# Stepwise mutation of a nanobody against a Phenylobacterium response regulator

The target is a two-component system response regulator from Phenylobacterium, possibly a single domain of it.

Target sequence: MVPLSRELVVLVIDDNVGMRSIMTAVLRALGFSEIRLADDAIEAQKIIPHVKPDLIITDLKMPILDGVTFVRNLRADESNPFSEVPIIVATGHTEEKHVKACIAAGVDQFLAKPITGRALAERITRALSPDRQFVRVGDYNGPHRPMGRNYPSADVE

Starting nanobody, numbered sequentially rather than by an antibody scheme: QVQLQESGGGLVQAGGSLRLSCAASGSIDLIILMGWYRQAPGKEREFVAGIRLGVITKYADSVKGRFTISRDNAKNTVYLQMNSLKPEDTAVYYCAVNVFNGEVVSPIDEGSYNYWGQGTQVTVSS

Computed backbone of the complex, before any changes:
């Protein structure tokens, strides 16, 4: 496999200034140098074609357009060359209903706040795994989730 | 503490192949970077290849397409497969790692690697 020769671009979407600063610091400690920021999903949608992200880390609860809707819209837009980019949701809202909604929208990984370097590293490693396969089956657009994993698959039944 | 043990160096004819290994042992929490540097006689030590988070690879221009870095996560071992070797690849090859400590990491900056191996000699003859 030919390895990536350029710096990976990480887009961080969070309406909290302090959280964007914390995420930037932790990402730099994990060796990421190309970090781009958006303070809401509307701004993120506008800048994605220009920043060309390799990874998106987004908050769940945001004003105007929440993280679930943002991800679903991105995943559904097949003409968007970034529609399949790995996505991590970083949230303090870890109730099962929120997790299920994110899975259905096509989120790759979840990260509970408060974040740690270890937890972020683990989620990025899984999101960027060469074993990741993107699928479009029925209304589901997102990473393939084999049966028996932590997240239910998008089966008909 | 972390100890690094390199192996796989030696003498090889030009055009040949070698595979270097580096095993990390000790009190290992989270390895951010594993990489290879080399130093030829009379030259400064230079970056060869690195792997971040076990999945993100970077190569020096002089070795792209000929060298492949990989990591065995179960063994905390990094490998450097060196194909199509040239006499200018002759050097002492050093394994280096960054174990997470919260400070800013730059993959090509020697200062970001906090543990280094003792080096293994690779000699490529004409």
């Amino acid at each position: 496999m030919v390895p990536l020769s350029r710096e990976l671009v990480v887009l961080v979407i969070d309406d909290n200034v302090g959280m964007r600063s914390i995420m930037t610091a932790v990402l730099r400690a994990l060796g990421f140098s190309e970090i781009r920021l958006a303070d809401d999903a509307i701004e993120a949608q506008k800048i994605i074609p220009h920043v060309k992200p390799d990874l998106i880390i987004t908050d769940l609860k945001m004003p105007i357009l929440d993280g679930v809707t943002f991800v679903r819209n991105l995943r559904a837009d097949e003409s968007n060359p970034f529609s399949e980019v790995p996505i991590i949701v970083a949230t303090g809202h870890t109730e099962e209903k929120h997790v299920k909604a994110c899975i259905a929208a096509g989120v790759d990984q979840f990260l509970a706040k408060p974040i740690t370097g270890r937890a972020l590293a683990e989620r990025i490693t899984r999101a960027l795994s060469p074993d990741r396969q993107f699928v479009r089956v029925g209304d589901y657009n997102g990473p393939h989730r084999p049966m028996g994993r932590n997240y239910p698959s998008a089966d008909v039944e | 503490q972390v100890q690094l043990q390199e192996s796989g160096g030696g003498l090889v004819q030009a055009g040949g192949s070698l595979r270097l290994s580096c095993a990390a042992s000790g009190s290992i929490d989270l390895i951010i970077l594993m990489g290879w540097y080399r130093q030829a006689p009379g030259k400064e030590r230079e970056f060869v290849a690195g792997i971040r988070l076990g999945v993100i690879t970077k190569y020096a221009d002089s070795v792209k397409g000929r060298f492949t870095i990989s990591r065995d996560n179960a063994k905390n071992t990094v490998y450097l497969q060196m194909n199509s070797l040239k006499p200018e690849d002759t050097a002492v090859y050093y394994c280096a790692v960054n174990v997470f400590n919260g400070e800013v990491v730059s993959p090509i900056d020697e200062g970001s690697y906090n543990y280094w191996g003792q080096g293994t000699q690779v000699t490529v003859s004409s």

Nothing here has been measured: all structures and effects on binding are computational predictions.

## 1. Ile108Asp

The first candidate replaces hydrophobic Ile108, in the binder's CDR3, with an acidic residue. The starting design has no reliable placement on the target, so the contacts of Ile108 are unknown. In predicted binding, the Ile108Asp variant is essentially unchanged. Asp108 forms no lasting contact with the target, which may explain the lack of effect. The starting design remains the running best.

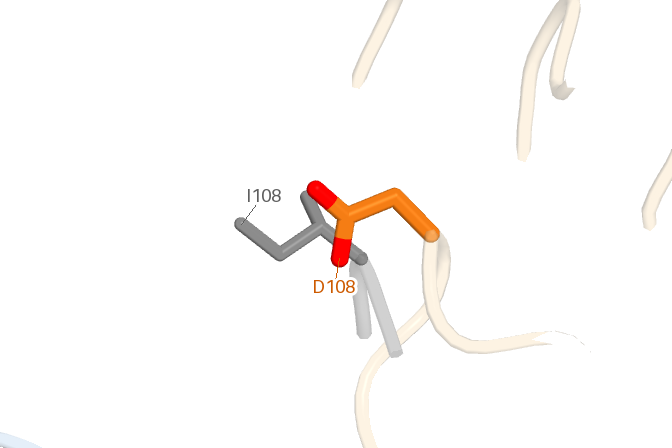
Ile108Asp, with the old side chain in gray and the new one in orange; target residues, blue in the close-ups, are too distant to appear here. Throughout, dashed lines are the polar contacts of just the one model drawn; the discussion ignores those that don't recur across predictions.

## 2. Leu30Glu, Leu53Met, Lys58Phe and Val105Ile

This candidate adds a charge to CDR1, places methionine and phenylalanine in CDR2, and enlarges a CDR3 valine. None of the original residues has known contacts. If these mutations are made, the binder is expected to bind the target worse. The variant cannot be placed reliably either, and the loss cannot be assigned to any one mutation. All four are dropped.

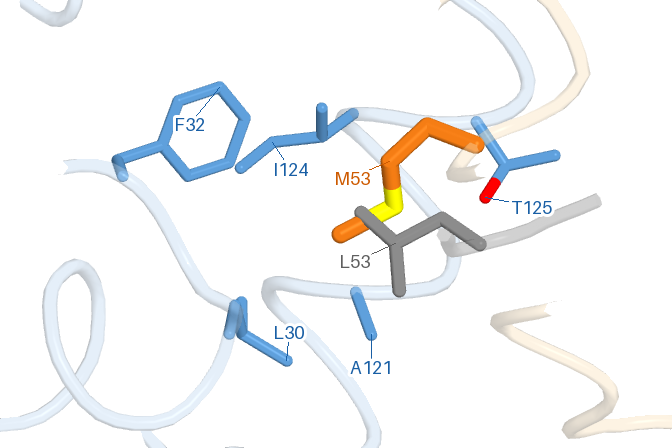
Leu53Met, with target Leu30, Phe32, Ala121, Ile124 and Thr125.

## 3. Val55Ser

Val55 in CDR2, whose partners in the starting design are undefined, becomes a small polar serine. Taken on its own, Val55Ser is predicted to disfavor binding and is not kept. No dependable complex emerges, so a need for nonpolar surface here is only a tentative inference.

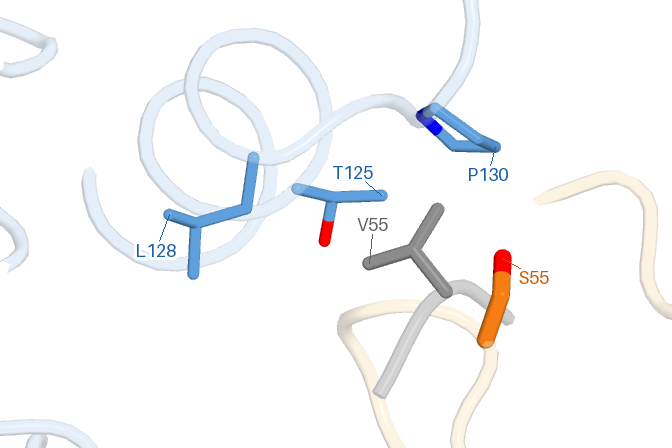
Val55Ser, with target Thr125, Leu128 and Pro130.

## 4. Pro107Thr

Threonine replaces Pro107 in CDR3, exchanging a rigid ring with no assignable contacts for a branched side chain bearing a hydroxyl. With Pro107Thr, the modelled binder appears to hold the target less tightly. Its position remains uncertain, so no contact accounts for the loss. The starting design stands.

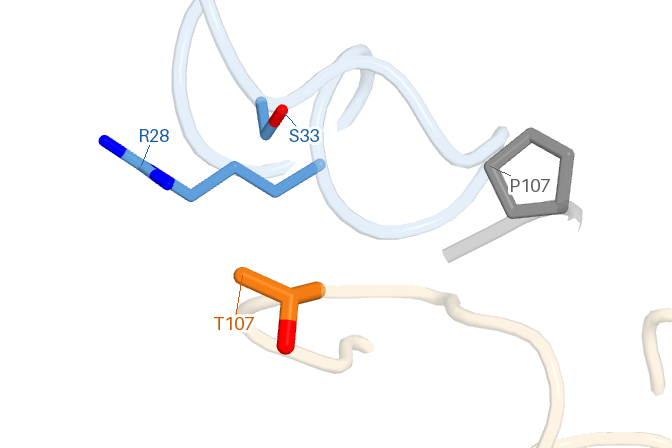
Pro107Thr near target Arg28 and Ser33, with the earlier binder superimposed on the variant's pose.

## 5. Glu103Ile

Acidic Glu103 in CDR3, also without established partners, becomes hydrophobic isoleucine. Compared with the running best, the Glu103Ile variant is judged worse in predicted binding and is set aside. The position may prefer a polar residue, although there is no trustworthy structure to support that reading.

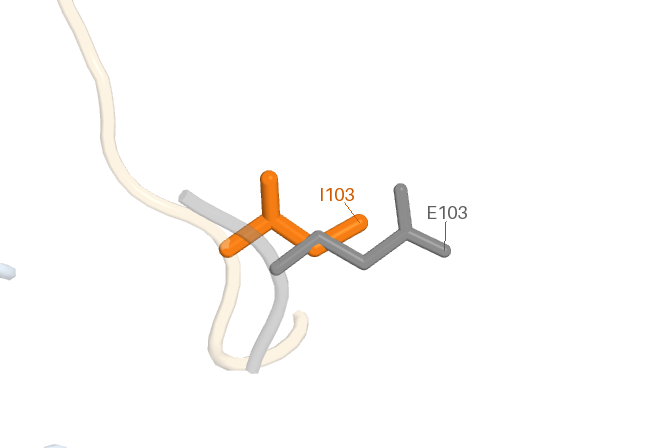
Glu103Ile, with the earlier binder superimposed on the variant's pose and no target residue near enough to draw.

## 6. Pro107Val

This candidate changes Pro107, whose contacts remain unknown, to valine. The computed verdict is a gain, and Pro107Val enters the running best.

The binder now adopts a defined position, yet Val107 has no persistent contact with the target, so the benefit is probably indirect. Removing proline is not a sufficient explanation, because similarly shaped threonine does worse. Valine may favor a more suitable CDR3 conformation.

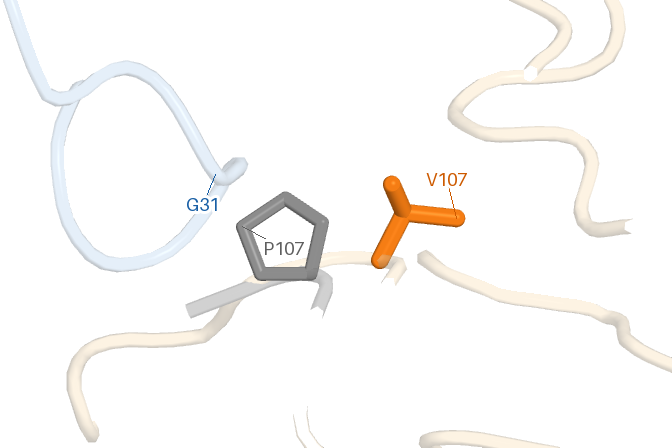
Pro107Val, with target Gly31.

## 7. Arg52Leu

Leucine replaces Arg52 in CDR2. The arginine hydrogen-bonds to the backbone of target Leu30 and lies against target Gly31 and Phe32, just beyond the end of a helix. In predicted binding, the Arg52Leu variant is greatly improved, and it becomes the running best.

Leu52 retains only the contact with Gly31, while binder Val105 gains contacts with target Ala29 and Gly31. Glycine has no side chain and allows close approach. A compact, uncharged leucine plausibly fits there better than a long arginine and lets CDR3 settle alongside, outweighing the lost hydrogen bond.

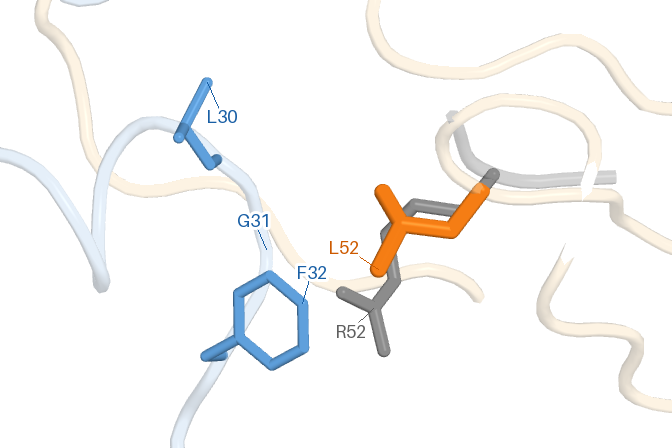
Arg52Leu, with target Leu30, Gly31 and Phe32.

## 8. Leu52Phe

Binder Leu52, which rests on target Gly31, is enlarged to phenylalanine. If this mutation is made, the binder is expected to bind the target far worse. The complex is no longer well defined. Hydrophobicity alone seems insufficient here, and a rigid ring may be too bulky for the space that leucine occupies. Leu52 stays.

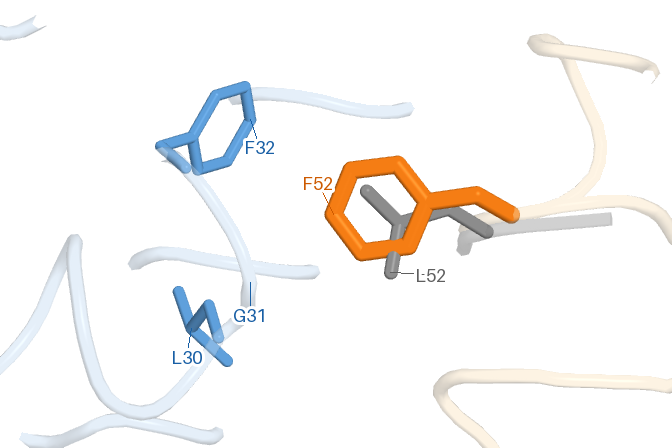
Leu52Phe, with target Leu30, Gly31 and Phe32.

## 9. Asp29Trp

Tryptophan replaces Asp29 in CDR1, which forms a salt bridge with target Arg118 and hydrogen-bonds to it through the binder backbone. By itself, Asp29Trp is predicted to disfavor binding strongly.

Trp29 lies against Arg118, but both polar interactions are gone. Aromatic rings can associate with arginine, yet on this helix that appears to be a poor substitute for a complementary charge. Asp29 is retained.

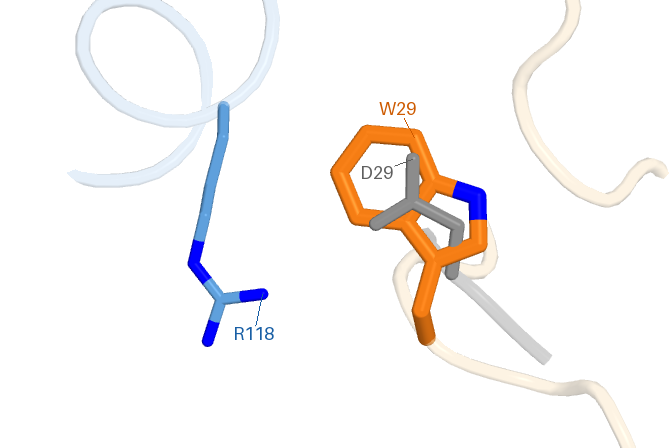
Asp29Trp, with target Arg118.

## 10. Leu53Phe

Leu53 in CDR2 contacts target Phe32, Ala121 and Ile124, and this candidate converts it to phenylalanine. With Leu53Phe, the modelled binder appears to bind more tightly, and the mutation joins the running best.

Phe53 keeps those partners and also reaches target Leu30 and Thr125, suggesting that the ring better fills a largely hydrophobic site between two helices. The binder also shifts. Its Leu30, Ile51 and Val55 gain contacts with target Glu122, Pro3 and Met1, respectively, while its Leu30, Ile32 and Phe100 lose contacts with target Arg118, Leu30 and Ala29. This rearrangement may contribute to the gain.

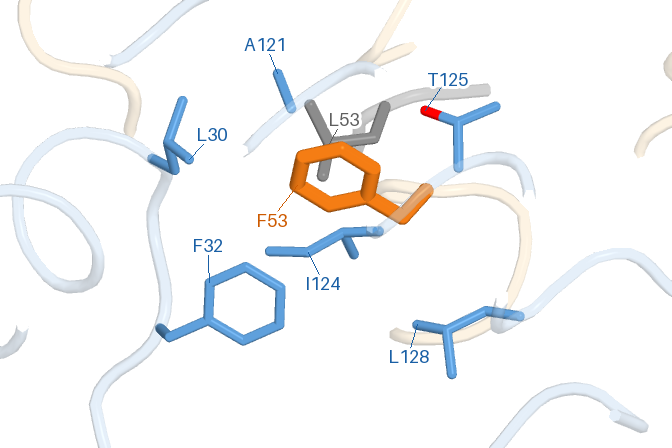
Leu53Phe, with target Leu30, Phe32, Ala121, Ile124, Thr125 and Leu128.

## 11. Leu30Phe, Phe53Leu, Ile56Leu and Phe100Met

Four hydrophobic binder residues change together. Leu30 touches target Ala121 and Glu122, Phe53 occupies the site between the helices, and Ile56 in CDR2 meets target Leu8 and Phe32. Phe100 in CDR3 contacts target Leu30, Gly117, Arg118 and Ala121. Set against the running best, this variant's predicted binding is judged far worse, and it is discarded.

No reliable complex remains. Reversing Leu53Phe probably contributes, but the individual effects cannot be separated. Because all four replacements are nonpolar, side-chain shape seems to matter on this surface.

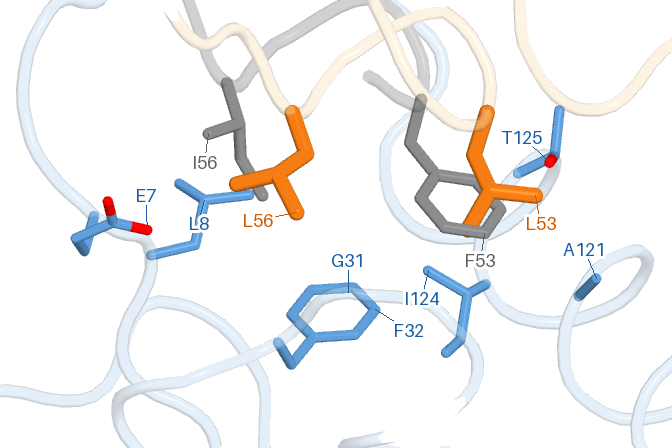
Phe53Leu and Ile56Leu, with target residues including Leu8, Phe32, Ala121 and Ile124.

## 12. Asp29Ser, Leu30Phe, Leu52Arg and Phe100Leu

These mutations alter the binder's salt bridge to target Arg118 (Asp29), its contacts around target Ala121 (Leu30 and Phe100) and its contact with target Gly31 (Leu52). The computed verdict is a large loss, leaving the running best as it is.

The variant has no settled position on the target. Removing the charge at position 29 and restoring arginine at 52 are both plausible causes, given the earlier single mutations, but neither is isolated here.

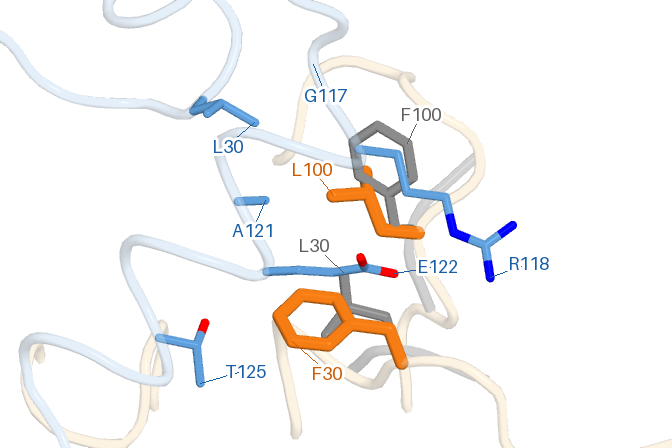
Binder Leu30Phe and Phe100Leu, with target Leu30, Gly117, Arg118, Ala121, Glu122 and Thr125.

## 13. Val107Arg

Val107 in CDR3, which has no consistent target partner, becomes a long, positively charged arginine. In predicted binding, the Val107Arg variant is severely impaired, and valine is kept. The binder's placement becomes uncertain. No lost valine contact explains this, although a disturbed loop conformation might.

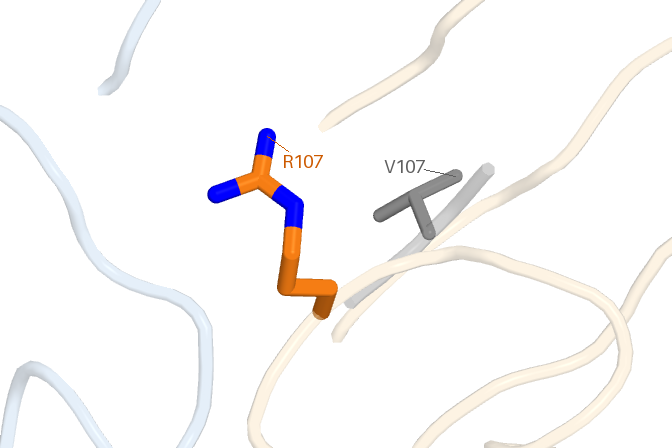
Val107Arg, with the variant superimposed on the earlier design's pose and no target residue near enough to draw.

## 14. Glu103Arg

This candidate reverses the charge of binder Glu103, which only grazes target Ala29. If Glu103Arg is made, the binder is expected to bind about equally well. Arg103 has the same marginal contact, suggesting that the sign of the charge matters little at this edge of the interface. The running best is unchanged.

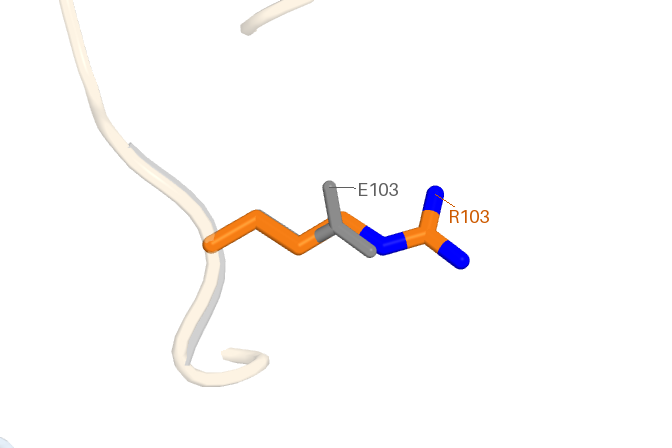
Glu103Arg, with no target residue close enough to be shown.

## 15. Glu103Trp

The same glutamate, in faint contact with target Ala29, now becomes tryptophan. Taken alone, Glu103Trp is predicted to disfavor binding heavily and is not adopted.

Trp103 also just brushes Ala29, so the contacts do not explain the loss. With isoleucine unfavorable in the starting design and arginine tolerated, this position may need a flexible, polar side chain that can remain in water.

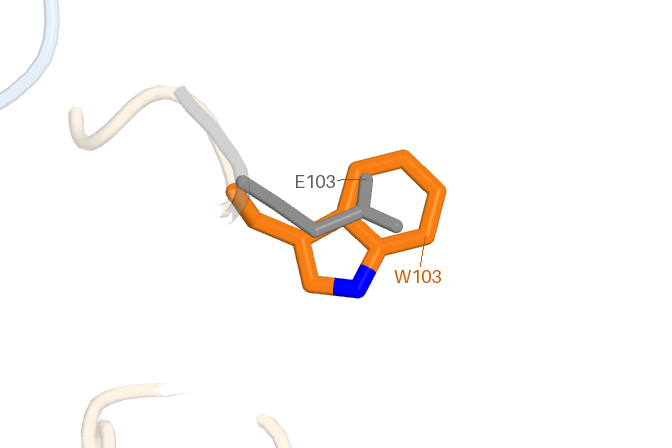
Glu103Trp, with no target residue within drawing range.

## 16. Ile51Leu, Glu103Arg, Val107Arg and Ile108Asp

One CDR2 mutation accompanies three in CDR3. Binder Ile51 contacts target Pro3, Glu103 skims target Ala29, and Val107 and Ile108 have no stable partners. With these mutations, the modelled binder appears to bind the target more tightly, and all four pass into the running best.

Arg107 forms a salt bridge with target Glu7, while binder Lys58 loses its own bridge to that residue. Leu51 and Asp108 make no sustained target contact, and Arg103 remains at the fringe of Ala29. Since Val107Arg alone is strongly unfavorable, its effect evidently depends on the accompanying mutations. Neighboring Asp108 might balance its charge, or Leu51 might adjust the loop packing, but no single mutation can be credited.

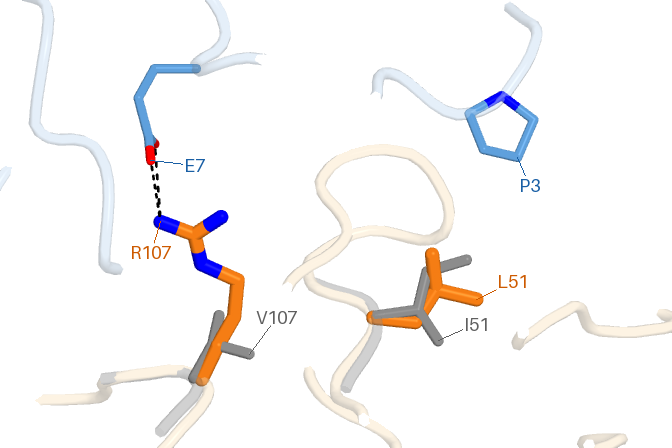
Val107Arg and Ile51Leu, with target Pro3 and Glu7.

## 17. Asp29Gln, Leu30His, Gly54Phe and Val55Phe

In CDR1, Asp29 pairs with target Arg118 and Leu30 lies against target Ala121 and Glu122; both become largely uncharged polar residues. In CDR2, phenylalanines replace Gly54, which scarcely reaches target Pro3, and Val55, which contacts target Met1 and Leu128 and shares a backbone hydrogen bond with target Leu4. Assessed against the running best, the variant's predicted binding is far worse, and it is not carried forward.

Its contacts cannot be assigned reliably. Loss of the salt bridge and crowding near the target's N-terminus are both reasonable explanations.

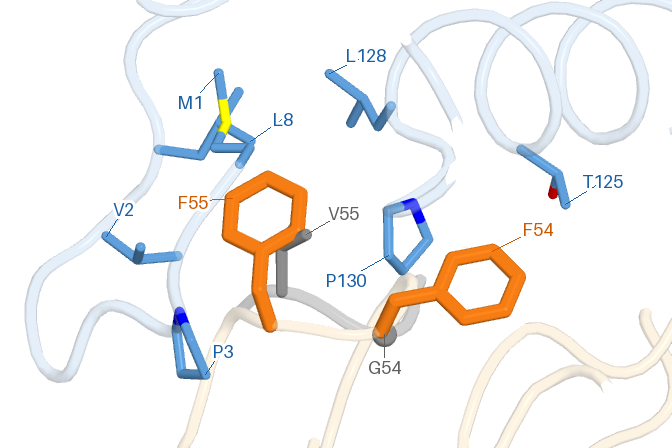
Val55Phe and Gly54Phe, with target residues including Met1, Pro3, Leu8 and Leu128.

## Final design

The best design overall is candidate 16, which differs from the start by Ile51Leu, Arg52Leu, Leu53Phe, Glu103Arg, Pro107Arg and Ile108Asp. Its predicted binding is far better than that of the starting design, and its interface is modelled with confidence.

Final sequence: QVQLQESGGGLVQAGGSLRLSCAASGSIDLIILMGWYRQAPGKEREFVAGLLFGVITKYADSVKGRFTISRDNAKNTVYLQMNSLKPEDTAVYYCAVNVFNGRVVSRDDEGSYNYWGQGTQVTVSS

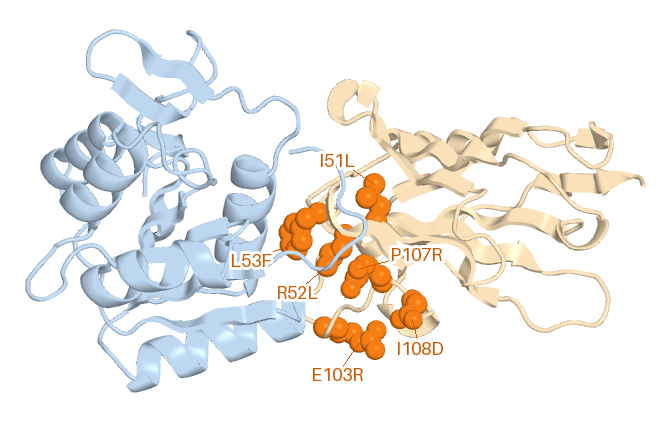
The final complex, with the target in pale blue, the binder in pale orange and side chains that differ from the start as orange spheres.

## What the predictions favor

The predictions favor a closely fitted hydrophobic center built on CDR2. The clearest preferences are for a compact leucine at binder position 52, against target Gly31, and a phenylalanine at 53, among target Leu30, Phe32, Ala121, Ile124 and Thr125. Binder Leu30, Val55, Ile56, Phe100 and Val104 extend the nonpolar contact, although their individual requirements are less well established.

Polar interactions surround this center. Binder Val55 and Thr57 form backbone hydrogen bonds with target Leu4, as binder Val105 does with target Ala29. An acidic residue is favored at position 29, opposite target Arg118. Arginine at 107 can pair with target Glu7, but it is favored only alongside the mutations at 51, 103 and 108.

The predictions argue against arginine or phenylalanine at 52, giving up the charge at 29, hydrophobic residues at 103 and, more tentatively, serine at 55. They also disfavor each tested combination that replaces several of the main packing residues at once.